The starting design was a 65-residue minibinder directed at a peptidase S33 tripeptidyl aminopeptidase-like C-terminal domain-containing protein from Pentapetalae.

Target: MAAQFPEKMEKLVLCCAGVCLEEKDLEEGLFNVSDLNEALSILLPQTPERLRDLIKFSFAKPIGKWVPSFFLSDFIDVMCTDHLKEKRELLVAILEDRKLSNIPKITQSLLIIWGEEDKIFPLELGYRLKRHVGEEAKIVVIKNAGHAVNIEKSKDFMKHLKSFLFDSLTPHRPPSLLPLFDSLWS

Starting binder: MFYYRLLLRIKDDDDDDDLPVLIIIPFFGGREEAEKIAEELLEYARENGIDTSKAEISFSFFLFQ

Here is the predicted structure of the unmutated complex.
């Protein structure tokens, strides 16, 4: 029996996304760092020490303390130096232009995934997004995970992602029919 | 702040029957991690009888927001 796709299905998954970040959140300091330049040096790390800080804030159980500096330097060279000027300019613009929260209208079926211990974008921003979108949004909070939830708890992340994307495409009726079948037998 | 945008389209027959899915994930593990996620999703789709022979995947790097 082949599964069928609904014709005009659109789905959106937002993982640890600070869509609902407002100016008031910036005034309190981003991840407990009140100096924007220091925050940017952690978010765009150019030294092993700053990358260890980013790992510390991105993971519930960070391993940066145990990683030799030469591995971190290699990571920086490969992942963190590409388009640095453009990345910095965009990050500054995003963080400084949050005078009003103009959250785009989200009409798609939405899954919000959040690490419970996210120190970069606190879980409350996920709940704020859920409240803003309403019934169209489902939120999943993954325990013992930080901002890098897709790596730190990859099994749980993939489980929820697969369920959201594909469980509505099963070949049989949804579980809501099981009580009906039971009542027919009683 | 840095995110991969994974766009997954599983075409039914032609362009009108796209199943567009947009996934925004934190930038950890780089492009290889995003590719691994996409491949695992396509394999799961195939296990559930979904034809992925015409599936389209695109990645883009972006600063969130």
């Amino acid at each position: 029996m082949a599964a069928q796709f609904p014709e005009k299905m659109e789905k959106l998954v937002l993982c640890c996304a600070g869509v609902c970040l407002e100016e008031k959140d910036l005034e309190e300091g981003l991840f407990n760092v009140s100096d924007l330049n220091e925050a940017l040096s952690i978010l765009l790390p150019q030294t092993p020490e700053r990358l260890r800080d980013l790992i510390k804030f991105s993971f519930a159980k960070p391993i940066g303390k145990w990683v030799p500096s030469f591995f971190l330097s290699d990571f920086i060279d490969v992942m963190c130096t590409d388009h640095l000027k453009e990345k910095r300019e965009l990050l500054v613009a995003i963080l400084e232009d949050r005078k009003l929260s103009n959250i785009p209208k989200i009409t798609q079926s939405l899954l919000i995934i959040w690490g419970e211990e996210d120190k970069i974008f606190p879980l409350e921003l996920g709940y704020r997004l859920k409240r803003h979108v309403g019934e169209e949004a489902k939120i999943v909070v993954i325990k013992n995970a930080g901002h890098a939830v897709n790596i730190e708890k990859s099994k749980d992340f993939m489980k929820h992602l697969k369920s959201f994307l594909f469980d509505s495409l099963t070949p049989h009726r949804p579980p809501s029919l099981l009580p009906l079948f039971d009542s027919l037998w009683s | 702040m840095f995110y991969y945008r994974l766009l997954l389209r599983i075409k039914d027959d032609d362009d009108d029957d796209d199943l567009p899915v947009l996934i925004i994930i934190p930038f950890f593990g780089g492009r290889e991690e995003a590719e691994k996620i996409a491949e695992e999703l396509l394999e799961y789709a195939r296990e559930n009888g979904i034809d992925t022979s015409k599936a389209e995947i695109s990645f883009s790097f972006f600063l969130f927001q």

All structures and binding outcomes here were computed, and none rests on a measured affinity. The binder's second strand paired with a target strand, its Leu22 and Ile24 forming backbone hydrogen bonds to the target's Lys11, Val13 and Cys15. The binder's helix rested against the target's Met158, Leu161, Lys162, Leu165 and Phe166. Binder Phe28 lay among the target's Ser58, Phe59, His147, Ala148 and Ile151, and both binder termini also touched the target.

## Design 1

I10V+F28K+L41I+F64W scored far below the starting design in predicted binding. No reliable pose emerged, so only the old contacts offered clues. Binder Phe28 and Leu41 had each touched several largely nonpolar target residues. Putting a charge at the first site and reshaping the second may have cost the most, but the four replacements could not be separated.

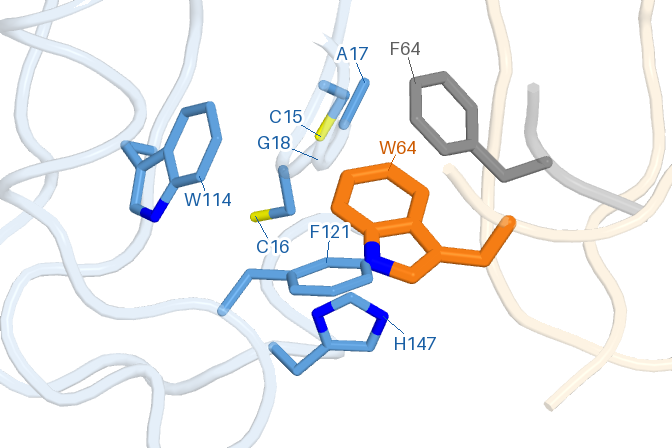
F64W, overlaid on the earlier pose near the target's Ala17, Gly18 and Phe121, with the old side chain gray, the new one orange and target residues blue. Each close-up shows one of several predicted models, with close polar atoms joined by dashes; the text follows the consensus of the predictions, so the two can differ.

## Design 2

With I23M+I24L+G29M+L63F, predicted affinity was lower than at the start. The pose shifted, binder position 23 lost the target's Val13 and Leu161, and position 24 lost its backbone hydrogen bonds. Binder Met29 gained firmer contact with target Ile151, while Phe63 kept the target's Leu90 and Leu91 but lost Ile94. Loosened strand pairing was a plausible cause.

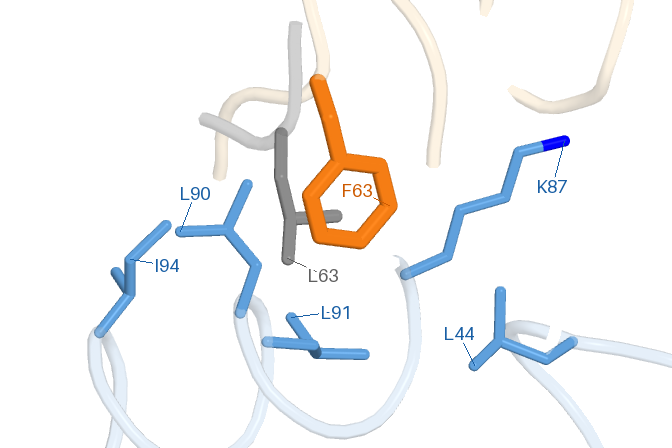
L63F beside the target's Leu90, Leu91 and Ile94.

## Design 3

L22I+Q65L was expected to enhance affinity and became the current lead. Binder Ile22 preserved the strand hydrogen bonds and the contact with target Leu12, and its β-branched shape generally suits a strand. Where binder Gln65 had touched target Ile94, Leu65 made backbone hydrogen bonds with the target's Gly18 and Val19. Either replacement could have supplied the gain.

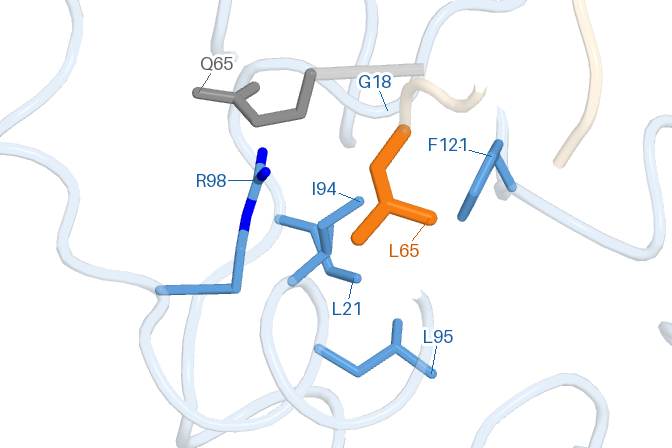
Q65L, with the old binder overlaid on the new pose, near the target's Gly18, Ile94 and Arg98.

## Design 4

M1E+I22Q+I50A+D51F reduced predicted binding relative to the current lead. Binder Gln22 kept its backbone bonds but lost target Leu12, Ala50 no longer reached target Phe166, and Glu1 only grazed the surface. Position 51 made no lasting contact in either form. Several hydrophobic contacts thus faded together, which probably explained the decline.

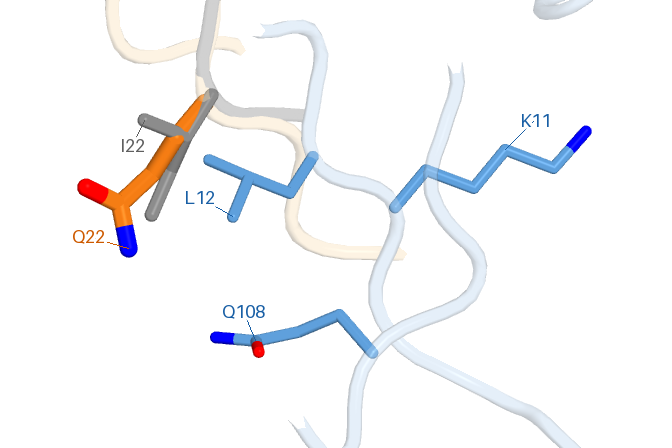
I22Q next to the target's Lys11 and Leu12.

## Design 5

F28V+I37K was predicted to be very harmful. The smaller binder Val28 retained the target's Phe59, Ala148 and Ile151 but lost Ser58 and His147. Binder Lys37 gained hydrogen bonds to the target's Asn150 and Ser154, yet brought a charge against Phe157 and Met158. The new bonds apparently could not compensate for an underfilled site, a partly buried charge, or both.

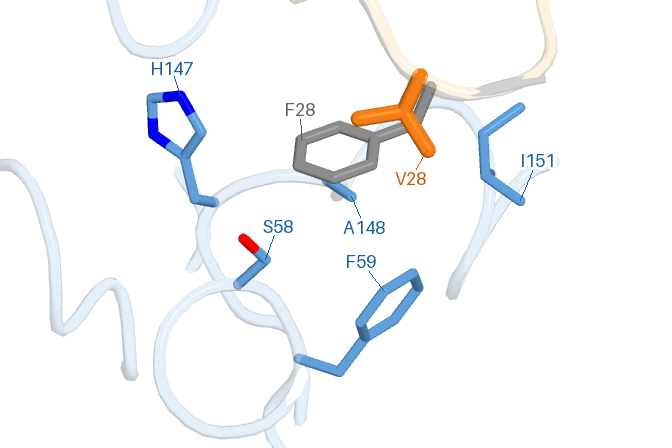
F28V among the target's Ser58, Phe59, His147, Ala148 and Ile151.

## Design 6

Predicted binding was essentially unchanged by V21I+F64L. Binder Ile21 touched target Leu165 just as valine had. Phe64 had no stable contact in the current lead, and leucine only brushed target Ala17. Both replacements stayed hydrophobic and altered little, and the lead was kept.

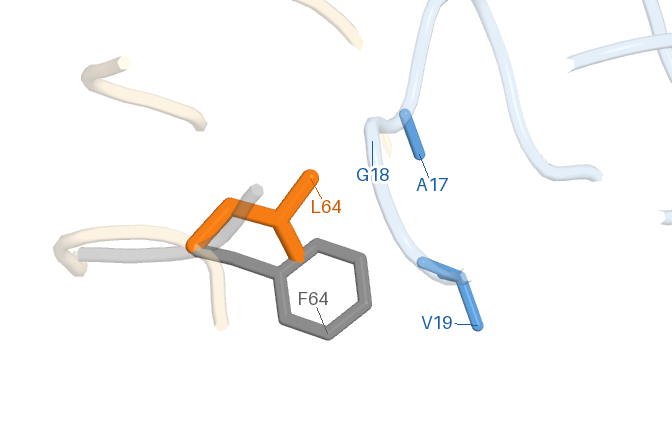
F64L near the target's Ala17, Gly18 and Val19.

## Design 7

D18E+V21I+F27Y+F62I scored above the current lead in predicted binding and took its place. Binder Tyr27 kept target Met79 and added Phe75, extending the ring's nonpolar contact. Binder Ile21 still met target Leu165, Glu18 skimmed target Lys8, and position 62 stayed off the interface. Elsewhere, binder Tyr44 gained a hydrogen bond to target Asp167. Since V21I and that bond had both appeared in design 6 without benefit, Tyr27 was an appealing explanation, though it was not tested alone.

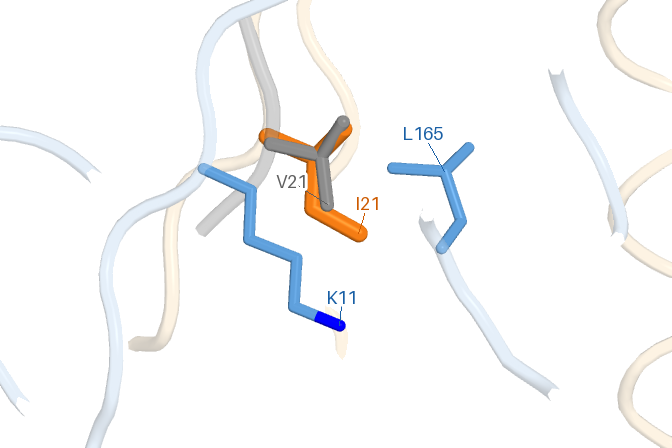
V21I beside the target's Lys11 and Leu165.

## Design 8

F2L+Y3W+L19M+P20R left predicted affinity about level with the current lead, which stayed. Binder Trp3 additionally reached the target's Phe121 and His147, Met19 moved onto the patch around target Leu165 and Phe166, and Arg20 formed a salt bridge with target Glu10. Binder Leu2, however, lost the target's Leu44 and Lys87. Gains and losses may have cancelled, so new contacts alone were no guarantee of progress.

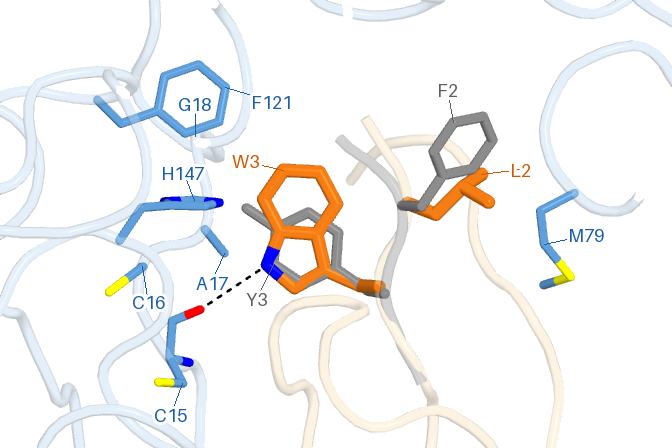
Y3W and F2L, with the target's Cys16, Ala17, Phe121 and His147.

## Design 9

Predicted affinity fell with I21L+I24M. Binder Leu21 kept target Leu165 and added Lys11, while Met24 retained the backbone bonds and target Leu14. A few contacts slipped elsewhere, but the contacts did not clearly explain the result. Both replacements removed β-branching, which may have made the pairing strand less stable.

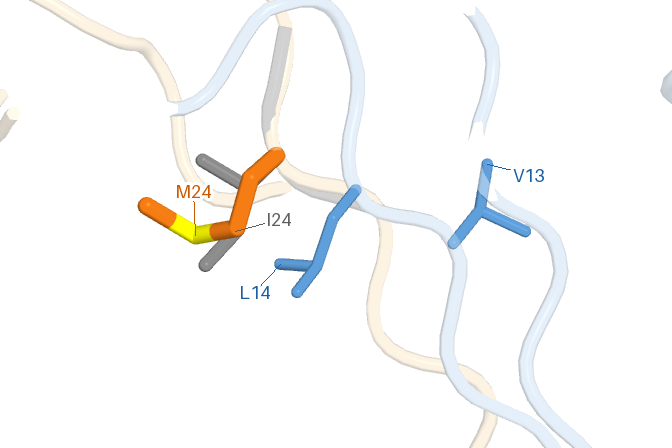
I24M beside the target's Val13 and Leu14.

## Design 10

M1L+I25G+Y27M+A45M was expected to reduce affinity. Binder Gly25 lost target Phe157, Met27 lost the target's Phe75 and Met79, and the pose moved. Binder Leu1 found new partners, including target Phe121, and Met45 kept target Phe166. A flexible glycine in the pairing strand and the missing ring at position 27 were both reasonable suspects.

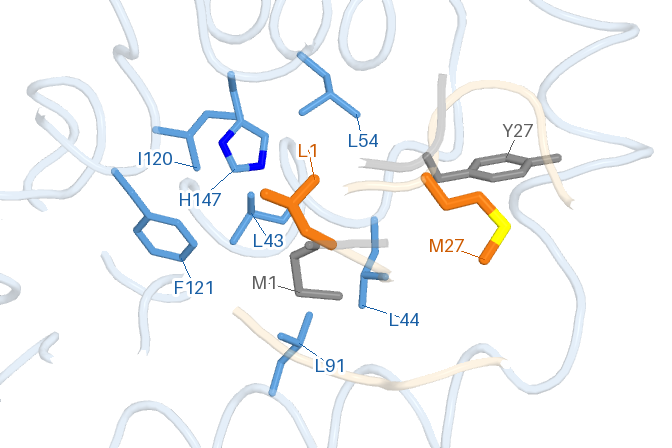
M1L and Y27M, with the target's Leu43, Ile120, Phe121 and His147.

## Design 11

R5F+I24L scored below the current lead in predicted binding. Binder position 5 had no lasting target contact before or after, and Leu24 kept the backbone bonds and target Leu14. Only contacts at the binder's termini were lost, leaving the cause unclear. Still, designs 2, 9 and 11 all replaced Ile24 and all declined, hinting that isoleucine suited this strand position.

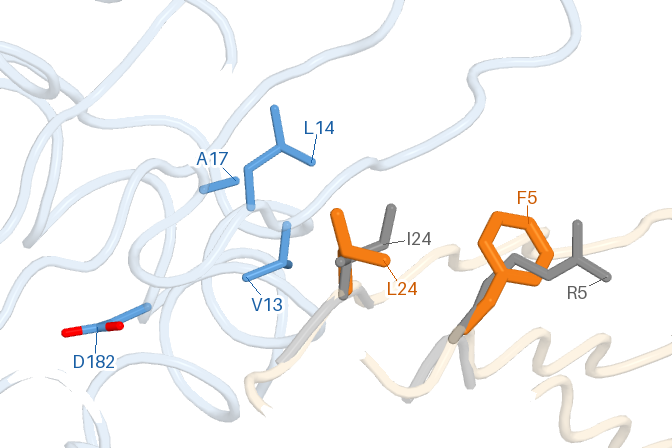
I24L and R5F, with the target's Val13, Leu14 and Ala17.

## Design 12

Predicted binding was sharply reduced by D15L+I37R+L41D+F61M. The binder could not be placed with confidence. Its Ile37 and Leu41 had covered the target's Phe157, Met158, Leu161, Leu165 and Phe166, and charged groups would lose hydration against such a surface with little in return. This seemed likelier to matter than position 15, which had been off the interface, or position 61, which had touched only target Met79.

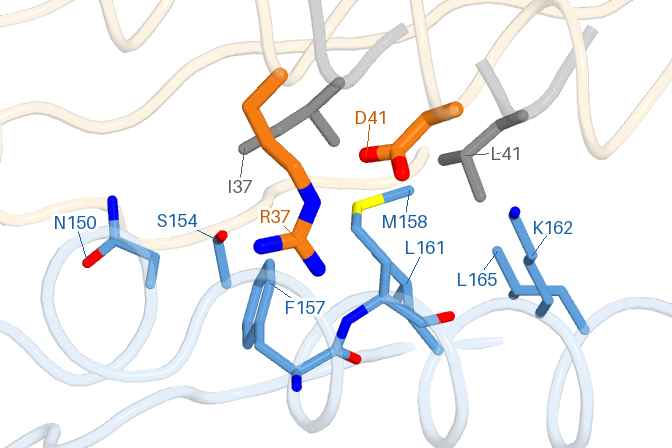
L41D and I37R, overlaid on the earlier pose near the target's Phe157, Met158, Leu161 and Leu165.

## Design 13

M1Q+E18R+I25A+L63A was predicted to be harmless, though not helpful enough to displace the current lead. Binder Gln1 traded the target's Leu43 and Leu91 for His147, Arg18 remained marginal, and Ala63 kept only target Leu90. Binder Ala25 lost target Phe157 but touched Cys15 and Asn150. Glycine had also lost Phe157 in design 10, so that contact alone probably did not explain the earlier decline. Binder Phe28 even lost the target's Ser58 and Phe59 here with no net cost.

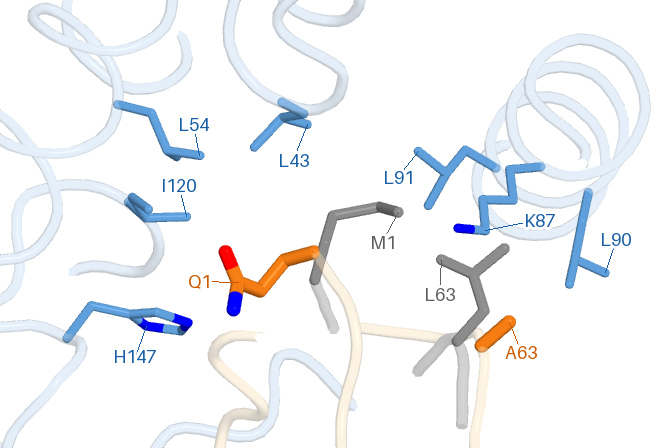
M1Q and L63A, with the target's Leu43, Leu90, Leu91 and His147.

## Design 14

E18I+L63P made no appreciable difference to predicted affinity, and the lead stayed. Binder position 18 went from grazing target Lys8 to grazing Leu169. Binder Pro63, like alanine before it, kept target Leu90 and gave up Leu91, suggesting that this loop position did not need a large side chain.

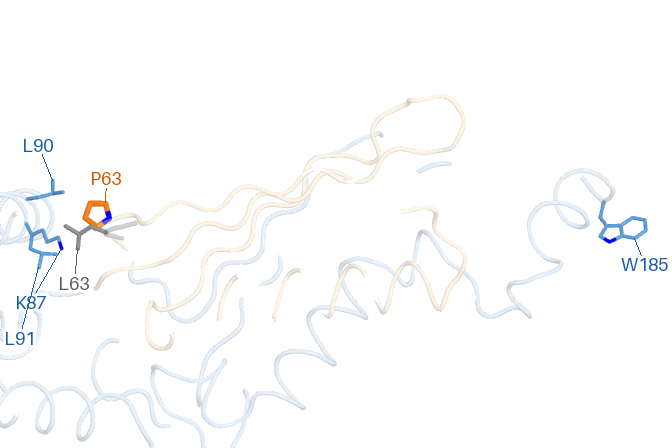
L63P near the target's Lys87, Leu90 and Leu91.

## Design 15

With E33M+L65I, predicted binding was unchanged and neither replacement was kept. Binder Met33 touched target Ile151 more lightly than glutamate had. Binder Ile65 preserved the backbone bond to target Gly18 and the contacts with Ile94 and Arg98, and added Phe121. The terminus apparently accepted either isomer.

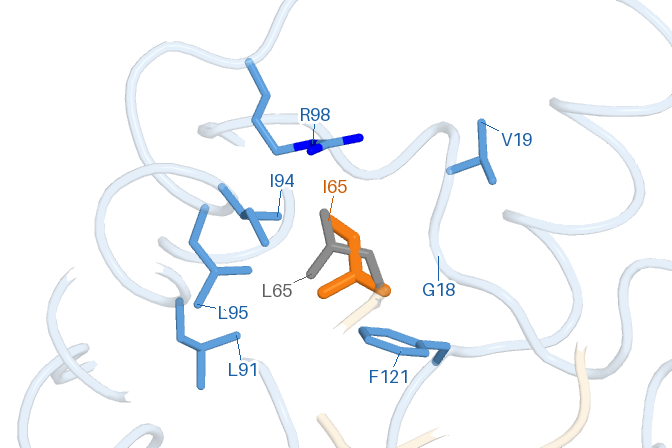
L65I among the target's Gly18, Ile94, Arg98 and Phe121.

## Design 16

F2L+L7N+D15N+F61P improved predicted binding and became the current lead. Binder Leu2 met target Leu43 in place of Leu44 and Lys87, Pro61 lost target Met79, and positions 7 and 15 stayed off the interface. These contacts did not account for the gain, and F2L had already appeared in the neutral design 8. An effect on the binder's own conformation was possible.

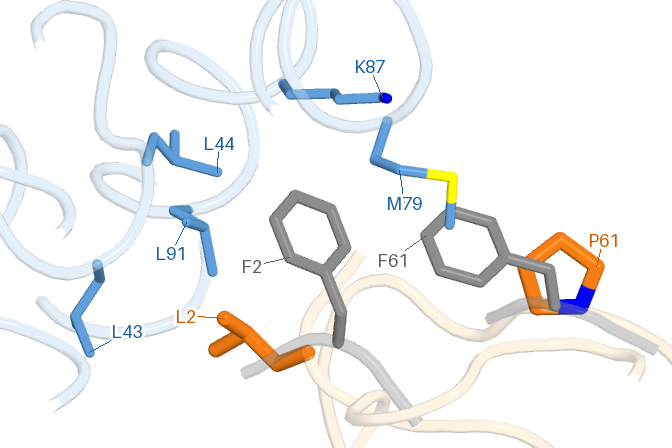
F2L and F61P, with the target's Leu43, Leu44, Met79 and Lys87.

## Design 17

M1D+L65Q scored about the same as the current lead in predicted binding and was not adopted. Binder Asp1 turned a glancing contact with target Lys87 into a salt bridge, while Gln65 touched target Val19 more lightly than leucine had. The effects may have offset each other, or both flexible ends may have mattered little.

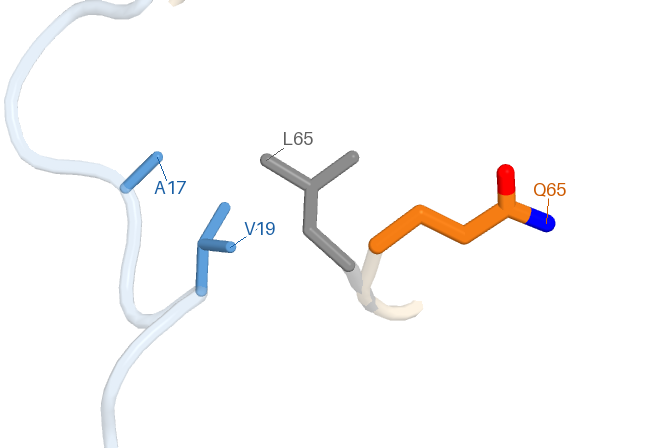
L65Q near the target's Ala17 and Val19.

## Design 18

Predicted affinity was lower for I23F+I37V+Y44E+G49V. Binder Phe23 kept the target's Val13 and Leu161 and added Leu165, but the shorter Val37 lost target Phe157, and Glu44 lost the hydrogen bond to target Asp167. Binder Val49 made no lasting contact, and Glu40 and Leu41 lost their packing against target Lys162. A looser fit along the helix was a plausible reason.

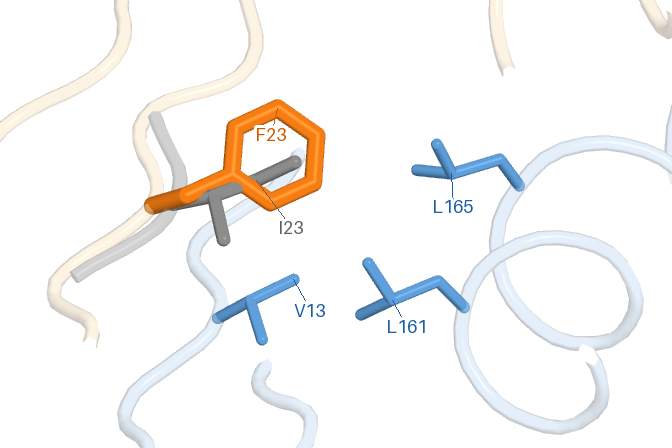
I23F beside the target's Val13, Leu161 and Leu165.

## What this target wants

Design 16 was the best overall, scoring far above the start in predicted binding, with a confidently modelled interface. It carried L22I+Q65L, then D18E+V21I+F27Y+F62I, then F2L+L7N+D15N+F61P.

Final binder: MLYYRLNLRIKDDDNDDELPIIIIIPYFGGREEAEKIAEELLEYARENGIDTSKAEISFSPILFL

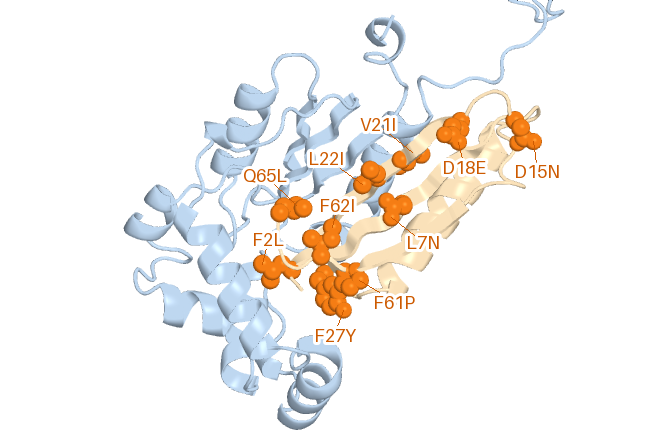
The whole final complex, with the target pale blue, the binder pale orange and side chains that differ from the start as orange spheres.

Because replacements always came in groups, preferences at single positions remained inferences. The predictions favored a hydrophobic, β-branched binder strand, with isoleucines at 21 to 24 and backbone pairing to the target's Lys11, Val13 and Cys15. They also favored a nonpolar helix face, with binder Ile37 and Leu41 against the target's Phe157 to Phe166. Beside these, binder Glu40 formed a salt bridge with target Lys162, and Tyr44 hydrogen-bonded to target Asp167. Aromatic rings were preferred in the binder's loop, with Tyr27 against target Met79 and Phe28 among the target's Phe59, Ala148 and Ile151.

Binder positions 1, 18, 63 and 65 tolerated varied side chains, and extra salt bridges at the periphery brought no net predicted gain. The predictions argued most strongly against designs that put a charge at binder position 28, 37 or 41 or shrank Phe28. Less strongly, they disfavored replacing Ile23 or Ile24, or putting glutamine or glycine into the pairing strand.